The target is a bacterial CRISPR-associated protein.

Target sequence: MKIQVTIQGITPLLMNRFTEHNEVAVSSGTSVNFKGDRGTPRQQAEPKRYADGDGKLYIPGPNIFACIIAAGTFHKAGKSKLTTLRTSLIPAGIMVDDLVCNLTDLDGDPLTEWEVDSRSVVIPSTGGRIMCHRPRVDVWAAKFTLDVDETMFSPSLVRAVVDDAGKKIGLGDFRPARKGPFGRFVVSRWEIVKDGGGLLQAA

Starting minibinder sequence: SEELVIMVRVAKDAYFDPDFSLETFRAYLSKIARKSGPRARELYLKALEAMETVPPEEMLERFRELSEEAAQ

The predicted pose of the binder on its target:
């Protein structure tokens, strides 16, 4: 069973993709402070985008998958939670088919524009504060397809999990699961598609 | 191809994400590999094997090698 999903952001999305500067720090085994050498706030934020070669913004499918799995902590199959600290039943019966989930505006048009979000953050290892510059997308939607084993999960249960993924977990940096306000979403389209059949609205 | 390069980039970014769950990503990548064409499947299986066997300090170089292979 496939479900065509559109999610719509209700708070801005904050991106923090692993960058070349993080690659240098990991490879060298040292903490590197590039104060004044890293360019403008926008130049520092730009590599942290999830963007294709044409500058179209996206959310990685694994990030949506992890968001849904984490929401399984609020739901049960029988007496057991769908997701615990150690295991999850969700990967056995729910998949995100899309590796790249393009961001769109509310009209479904591709997004390439973004704003710089500049915040002072605490460095956990030193307790010092630095300015962190990240891409922010204020108005966003994304479309993706769920592949669901309906012998394991009902469409209504999957919908409830995804609703809690948007409310309680979120996407991107500084999201609700990390005690932040960013990356909250709601489902705006939920269409069940079966082989040889028309579209059915289940919830 | 560009699609294959993006596929390797997504795997790299997930591996180095501080919220990364190796179990979650392995499950995801294994499912994607099963549905992929032969070349994409080969690259994903190489990435999965590396995540299990290659020391973390060497993974950046391994992903650079996989990215170069994907670009061909």
């Amino acid at each position: 069973m496939k479900i065509q999903v559109t999610i719509q952001g209700i708070t801005p999305l904050l991106m923090n993709r692993f960058t070349e500067h993080n690659e240098v720090a990991v490879s060298s085994g040292t903490s590197v402070n590039f104060k004044g050498d890293r360019g403008t706030p926008r130049q520092q934020a730009e590599p942290k985008r999830y963007a294709d070669g044409d500058g179209k913004l996206y959310i990685p499918g694994p990030n949506i998958f992890a968001c849904i799995i984490a929401a399984g902590t609020f739901h049960k199959a029988g007496k057991s939670k769908l997701t615990t600290l150690r295991t999850s039943l969700i990967p056995a019966g729910i998949m995100v088919d899309d590796l790249v989930c393009n961001l769109t505006d509310l009209d479904g048009d591709p997004l390439t524009e973004w704003e710089v979000d500049s915040r002072s953050v605490v460095i956990p290892s030193t307790g010092g504060r630095i300015m962190c510059h990240r891409p922010r997308v204020d108005v966003w939607a994304a479309k993706f397809t769920l592949d669901v084993d309906e012998t394991m999960f009902s469409p209504s249960l999957v919908r409830a999990v995804v609703d809690d993924a948007g409310k309680k977990i979120g996407l991107g940096d500084f999201r609700p699961a990390r005690k932040g306000p960013f990356g909250r979403f709601v489902v705006s389209r939920w269409e069940i598609v079966k082989d040889g059949g028309g579209l059915l609205q289940a919830a | 191809s560009e699609e294959l390069v993006i596929m390797v980039r997504v795997a790299k970014d997930a591996y180095f994400d501080p919220d990364f769950s190796l179990e979650t990503f392995r499950a995801y990548l294994s499912k994607i590999a099963r549905k992929s064409g032969p070349r994409a499947r080969e690259l994903y299986l190489k990435a999965l094997e590396a995540m299990e066997t290659v020391p973390p300090e060497e993974m950046l170089e391994r992903f650079r090698e996989l990215s170069e292979e994907a670009a061909q």

Every structure and change in binding described here is predicted by computation rather than measured.

Design 1 makes the mutation D13V in the starting binder. D13, in helix 1, rests against the target's R17 and forms a salt bridge with it. Is binding to the target diminished in the D13V variant?

Prediction: Yes, greatly diminished. The binder cannot be placed reliably on the target, so the new contacts are unknown. Valine has no charge to pair with arginine, which probably accounts for the loss. The starting design remains the running best.

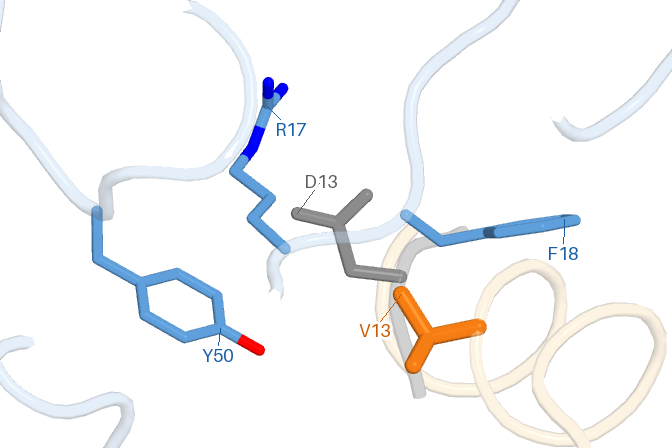
D13V, with the old side chain in gray, the new one in orange and target residues R17, F18 and Y50 in blue. Here and below, any dashes link polar atoms that lie close in one sampled model; the text follows the consensus of the predictions, so the two can differ.

Design 2 combines K12A and Y28E. The binder's K12, in helix 1, only grazes target E23. Its Y28, in helix 2, lies against target G61, P62, F65 and V96 and hydrogen-bonds to the backbone of D98. Can you tell me whether this pair improves or worsens binding?

Prediction: It worsens binding sharply, and no dependable complex emerges. Putting a charge in place of the ring in a largely nonpolar patch is the likelier cause, though the two mutations are not tested separately.

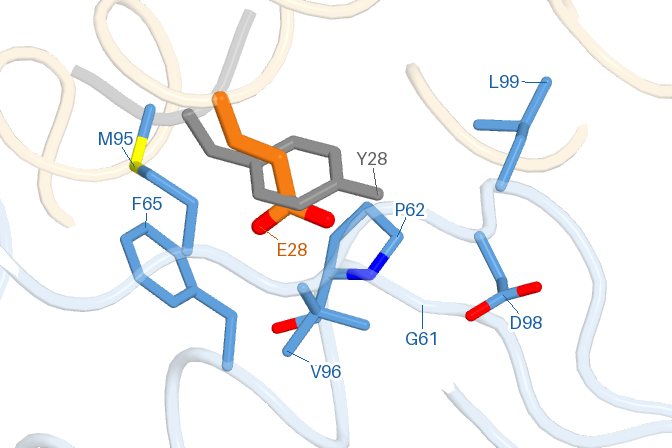
Y28E among target residues G61, P62, F65, V96 and D98.

Design 3 carries D13E, lengthening the binder's acidic partner for target R17 by one carbon. Does D13E weaken or strengthen binding?

Prediction: It weakens binding, though less than valine does. The bound arrangement is uncertain, but since the charge is preserved, aspartate's shorter reach seems to matter too.

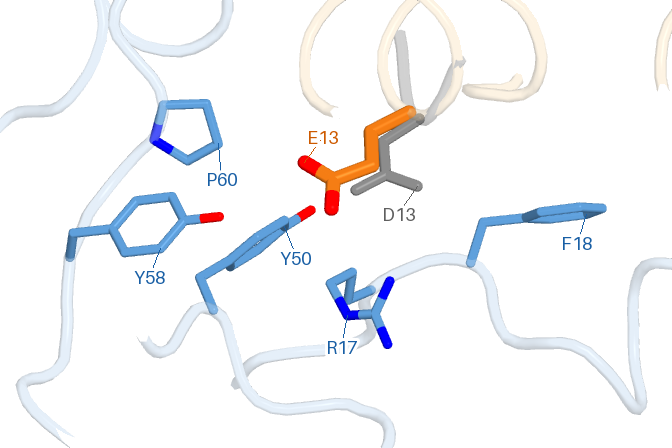
D13E beside target residues R17, F18 and Y50.

Design 4 pairs D19F with Y28I. D19, in a binder loop, forms salt bridges with target R175 and R178, while the binder's Y28 covers the patch around target P62 and F65. Is binding diminished in this variant?

Prediction: Yes, severely, and the binder finds no convincing position. Phenylalanine cannot form the salt bridges, and isoleucine lacks tyrosine's broad, flat face. Either change, or both, could be responsible.

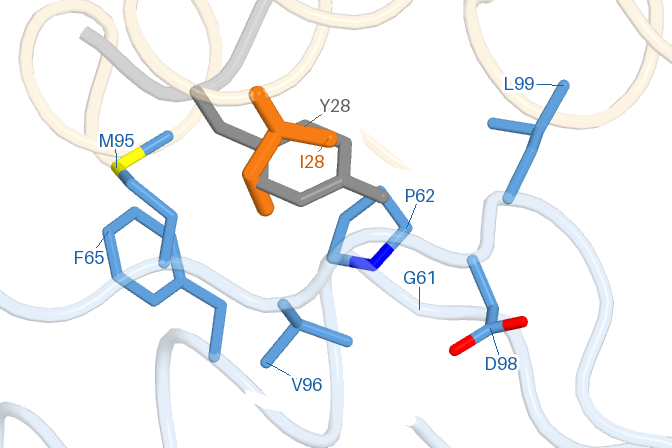
Y28I with target residues G61, P62, F65 and V96.

Design 5 introduces R9L in helix 1. The binder's R9 hydrogen-bonds to the backbone of target A51 and leans on target R17, despite their like charges. Can you tell me whether R9L improves or worsens binding?

Prediction: It worsens binding, leaving no trustworthy structure to inspect. Leucine removes the repulsion, but its side chain cannot hydrogen-bond, which suggests that arginine's contacts are worth more than its charge costs.

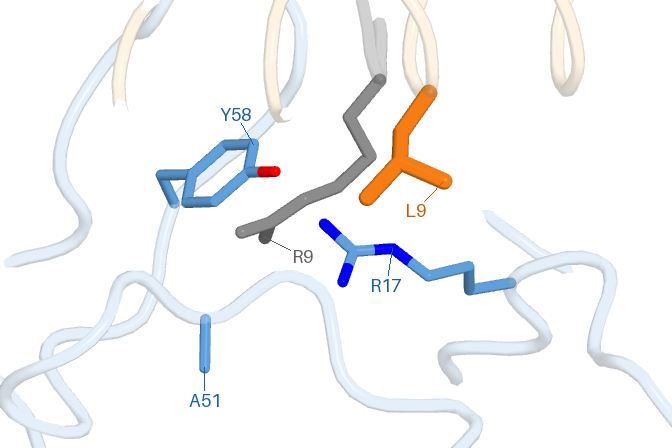
R9L near target residues R17, A51 and Y58.

Design 6 carries F16E, replacing a ring in the binder's helix 1 that sits against target F18. Does F16E weaken or strengthen binding?

Prediction: It weakens binding. Where the glutamate would lie is unclear, but a charged group is presumably a poor substitute in a contact between aromatic rings. The starting design is still the running best.

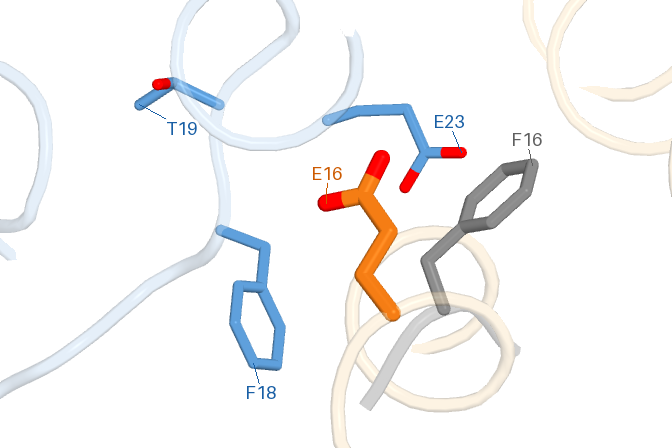
F16E next to target residues F18, T19 and E23.

Design 7 makes the mutation Y28F. It keeps the binder ring that meets target G61, P62, F65 and V96, and removes the hydroxyl that bonds to the backbone of target D98. Is binding diminished in the Y28F variant?

Prediction: No; it is enhanced. Phenylalanine retains the ring's contacts and adds target M95 and L99. Without the hydroxyl, the ring may settle more comfortably among these nonpolar groups. This design becomes the running best.

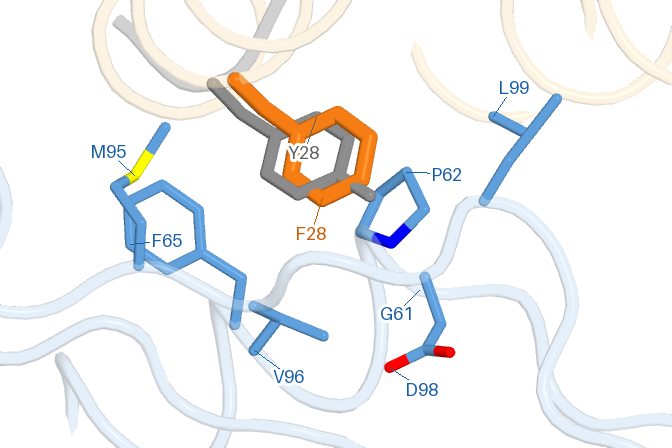
Y28F surrounded by target residues P62, F65, M95, D98 and L99.

Design 8 adds K31Y in helix 2. In the running best, K31 touches target M95 and forms a salt bridge with target D147. Can you tell me whether K31Y improves or worsens binding?

Prediction: It improves binding. Tyrosine lies against target M95, D97 and D147 and hydrogen-bonds to both aspartates, while the binder's K35 gains a hydrogen bond to the D97 backbone. A ring with a polar tip appears to suit this partly greasy, partly acidic surface. K31Y is carried forward.

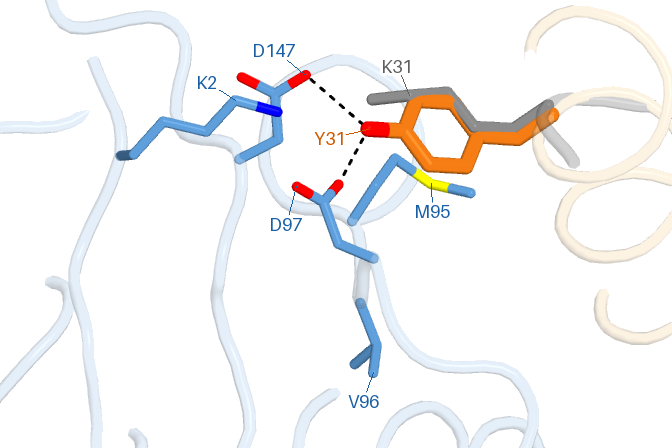
K31Y alongside target residues M95, D97 and D147.

Design 9 adds I32Q, also in helix 2, where the isoleucine only brushes target V96 and D97. Does I32Q weaken or strengthen binding?

Prediction: It strengthens binding. Glutamine hydrogen-bonds to the backbone of both residues, as isoleucine's side chain cannot. That apparently outweighs two losses elsewhere: binder E2's hydrogen bond to the backbone of target G53, and binder I6's contact with target D52. I32Q joins the running best.

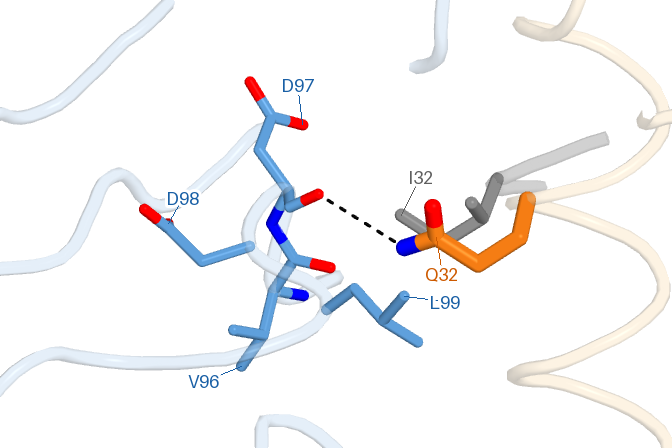
I32Q near target residues V96, D97, D98 and L99.

Design 10 places D13F in the running best, whose D13 still forms its salt bridge with target R17. Is binding diminished in the D13F variant?

Prediction: Yes, greatly diminished. The ring reaches target R17 and F18, but the salt bridge is gone. Among other shifts, binder R9 loses its bond to target A51, and binder V10 trades target L99 for P60. As with valine, nonpolar surface seems unable to replace the charge pair, and the mutation is dropped.

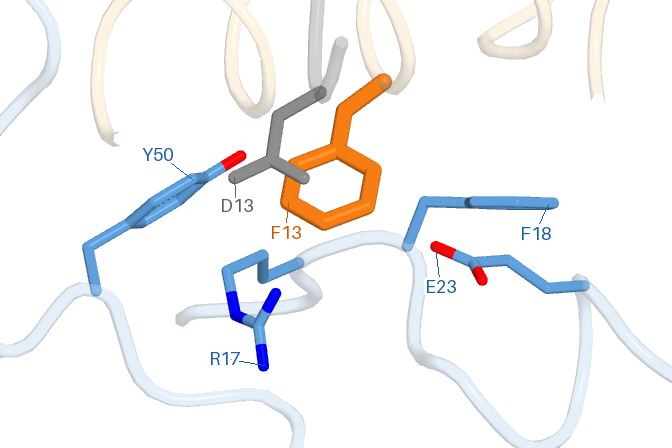
D13F with target residues R17, F18, E23 and Y50.

Design 11 combines R9Q with F28Y. In the running best, R9 sits near target R17 and hydrogen-bonds to target Y58 and the A51 backbone. Binder F28 contacts target G61, P62, F65 and L99. Can you tell me whether this pair improves or worsens binding?

Prediction: It worsens binding greatly. Glutamine loses both hydrogen bonds and hardly reaches R17, while tyrosine keeps the ring contacts and regains its bond to the target's D98 backbone. Designs 5 and 7 suggest that both mutations may contribute, in unknown shares. Neither is kept.

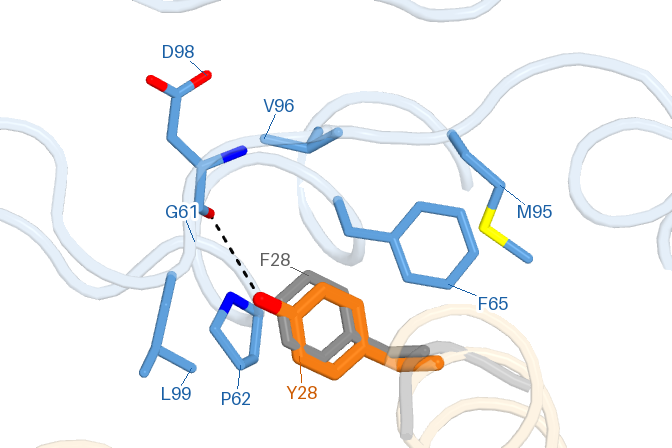
F28Y among target residues G61, P62, F65, D98 and L99.

Design 12 pairs I6L in helix 1 with F25L in helix 2. The binder's I6 now only skims target D52 and V100, and its F25 has no lasting contact with the target. Does this pair weaken or strengthen binding?

Prediction: It strengthens binding. Binder L6 nestles against target Y58 and V100, while L25 stays off the interface. Leucine's different branching plausibly fits position 6 better, although an indirect effect of F25L cannot be excluded. Both enter the running best.

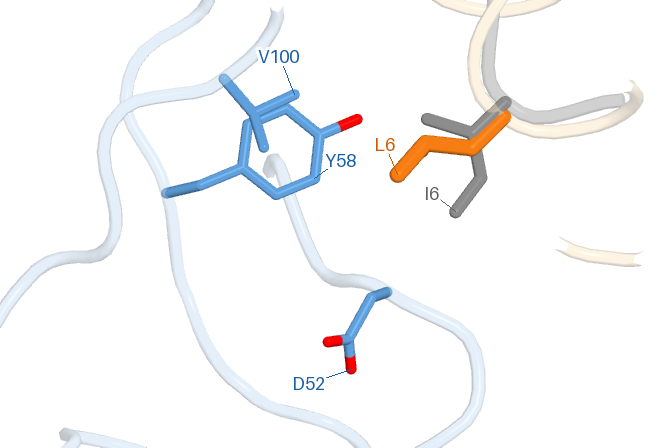
I6L beside target residues D52, Y58 and V100.

Design 13 carries R34K in helix 2, where the arginine makes only glancing contact with target L199, L200 and A202. Is binding diminished in the R34K variant?

Prediction: No, it is about the same. Lysine makes no consistent target contact. Binder Y31 and K35 lose their contacts in the target's L199–L200 stretch, while binder A27 meets target F65 and binder Q32 recovers a bond to the target's V96 backbone. These shifts may offset one another, and the running best is unchanged.

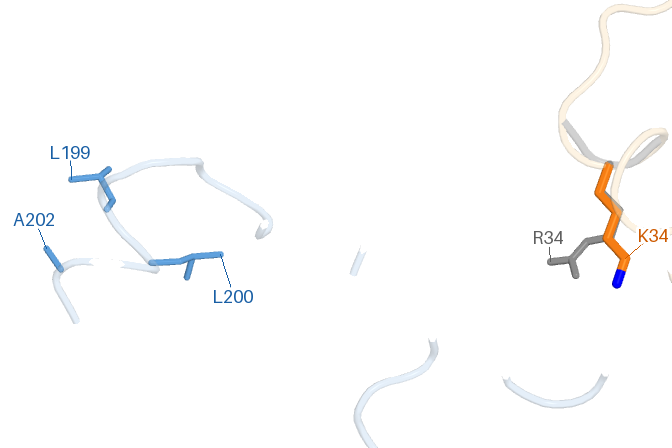
R34K near target residues L199, L200 and A202.

Design 14 introduces K35H in helix 2. The binder's K35 forms a salt bridge with target D97, hydrogen-bonds to its backbone and touches target L200. Can you tell me whether K35H improves or worsens binding?

Prediction: Neither; it looks neutral. Histidine holds none of those contacts, and binder Y31 also parts from target L199 and L200. The contacts do not explain why this costs so little. The running best keeps K35.

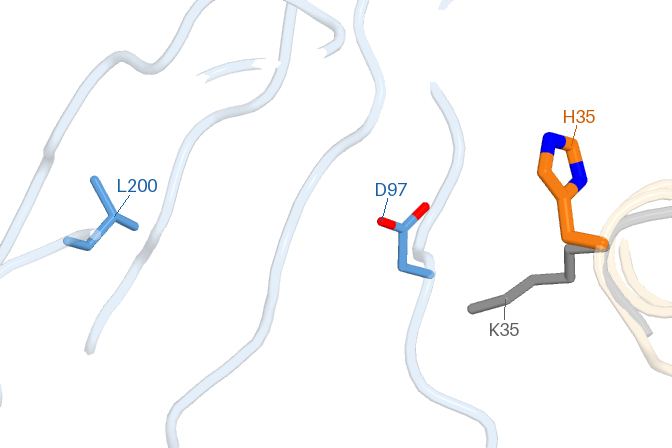
K35H with target residues D97 and L200.

Design 15 makes the mutation A14W in helix 1, where the small alanine rests on target P62. Does A14W weaken or strengthen binding?

Prediction: Neither; binding holds roughly steady. Tryptophan contacts target P62 and A66 and hydrogen-bonds to N63, and gains elsewhere include binder D17 and P18 meeting target F18. However, binder F20 loses P62 and A66, and binder T24 loses target I69. The large ring seems to take over surface that a neighbor already covers, and it is not retained.

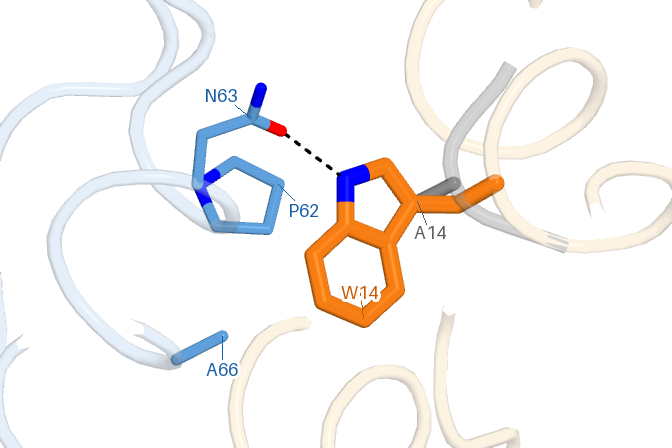
A14W next to target residues P62, N63 and A66.

The best overall is design 12, which carries I6L, F25L, Y28F, K31Y and I32Q and is predicted to bind far better than the starting design, with a confidently modelled interface.

Final sequence: SEELVLMVRVAKDAYFDPDFSLETLRAFLSYQARKSGPRARELYLKALEAMETVPPEEMLERFRELSEEAAQ

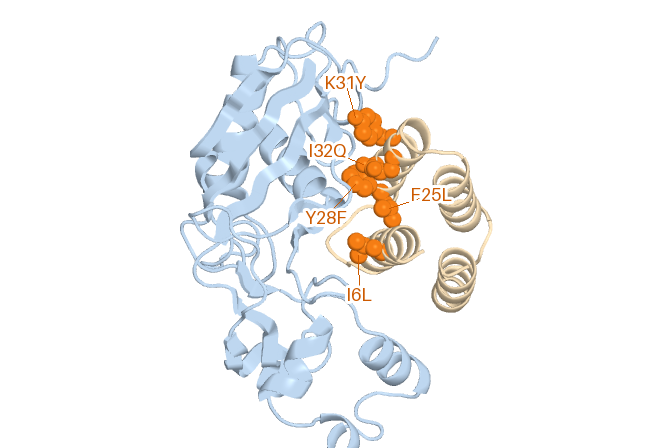
The final complex, with the target in pale blue, the binder in pale orange and side chains that differ from the start as orange spheres.

Against this target, the predictions favor nonpolar packing supported by well-placed polar groups. On the binder, they prefer phenylalanine at 28 for the patch around target P62, F65 and L99, and an aromatic ring at 16 for target F18. Leucine at 6 appears to suit target Y58 and V100, though it is tested only with F25L. The favored polar residues are aspartate at 13 for target R17, arginine at 9 for the target's A51 backbone, tyrosine at 31 for target D97 and D147, and glutamine at 32 for the nearby target backbone. Aspartate at 19 pairs with target R175 and R178, but its contribution is never isolated.

The predictions argue against lengthening or neutralizing binder D13, giving up R9's hydrogen bonding, replacing interface rings with acids, or restoring the hydroxyl at 28. Binder positions 14, 34 and 35 each tolerate the one mutation tried, with no expected gain in binding.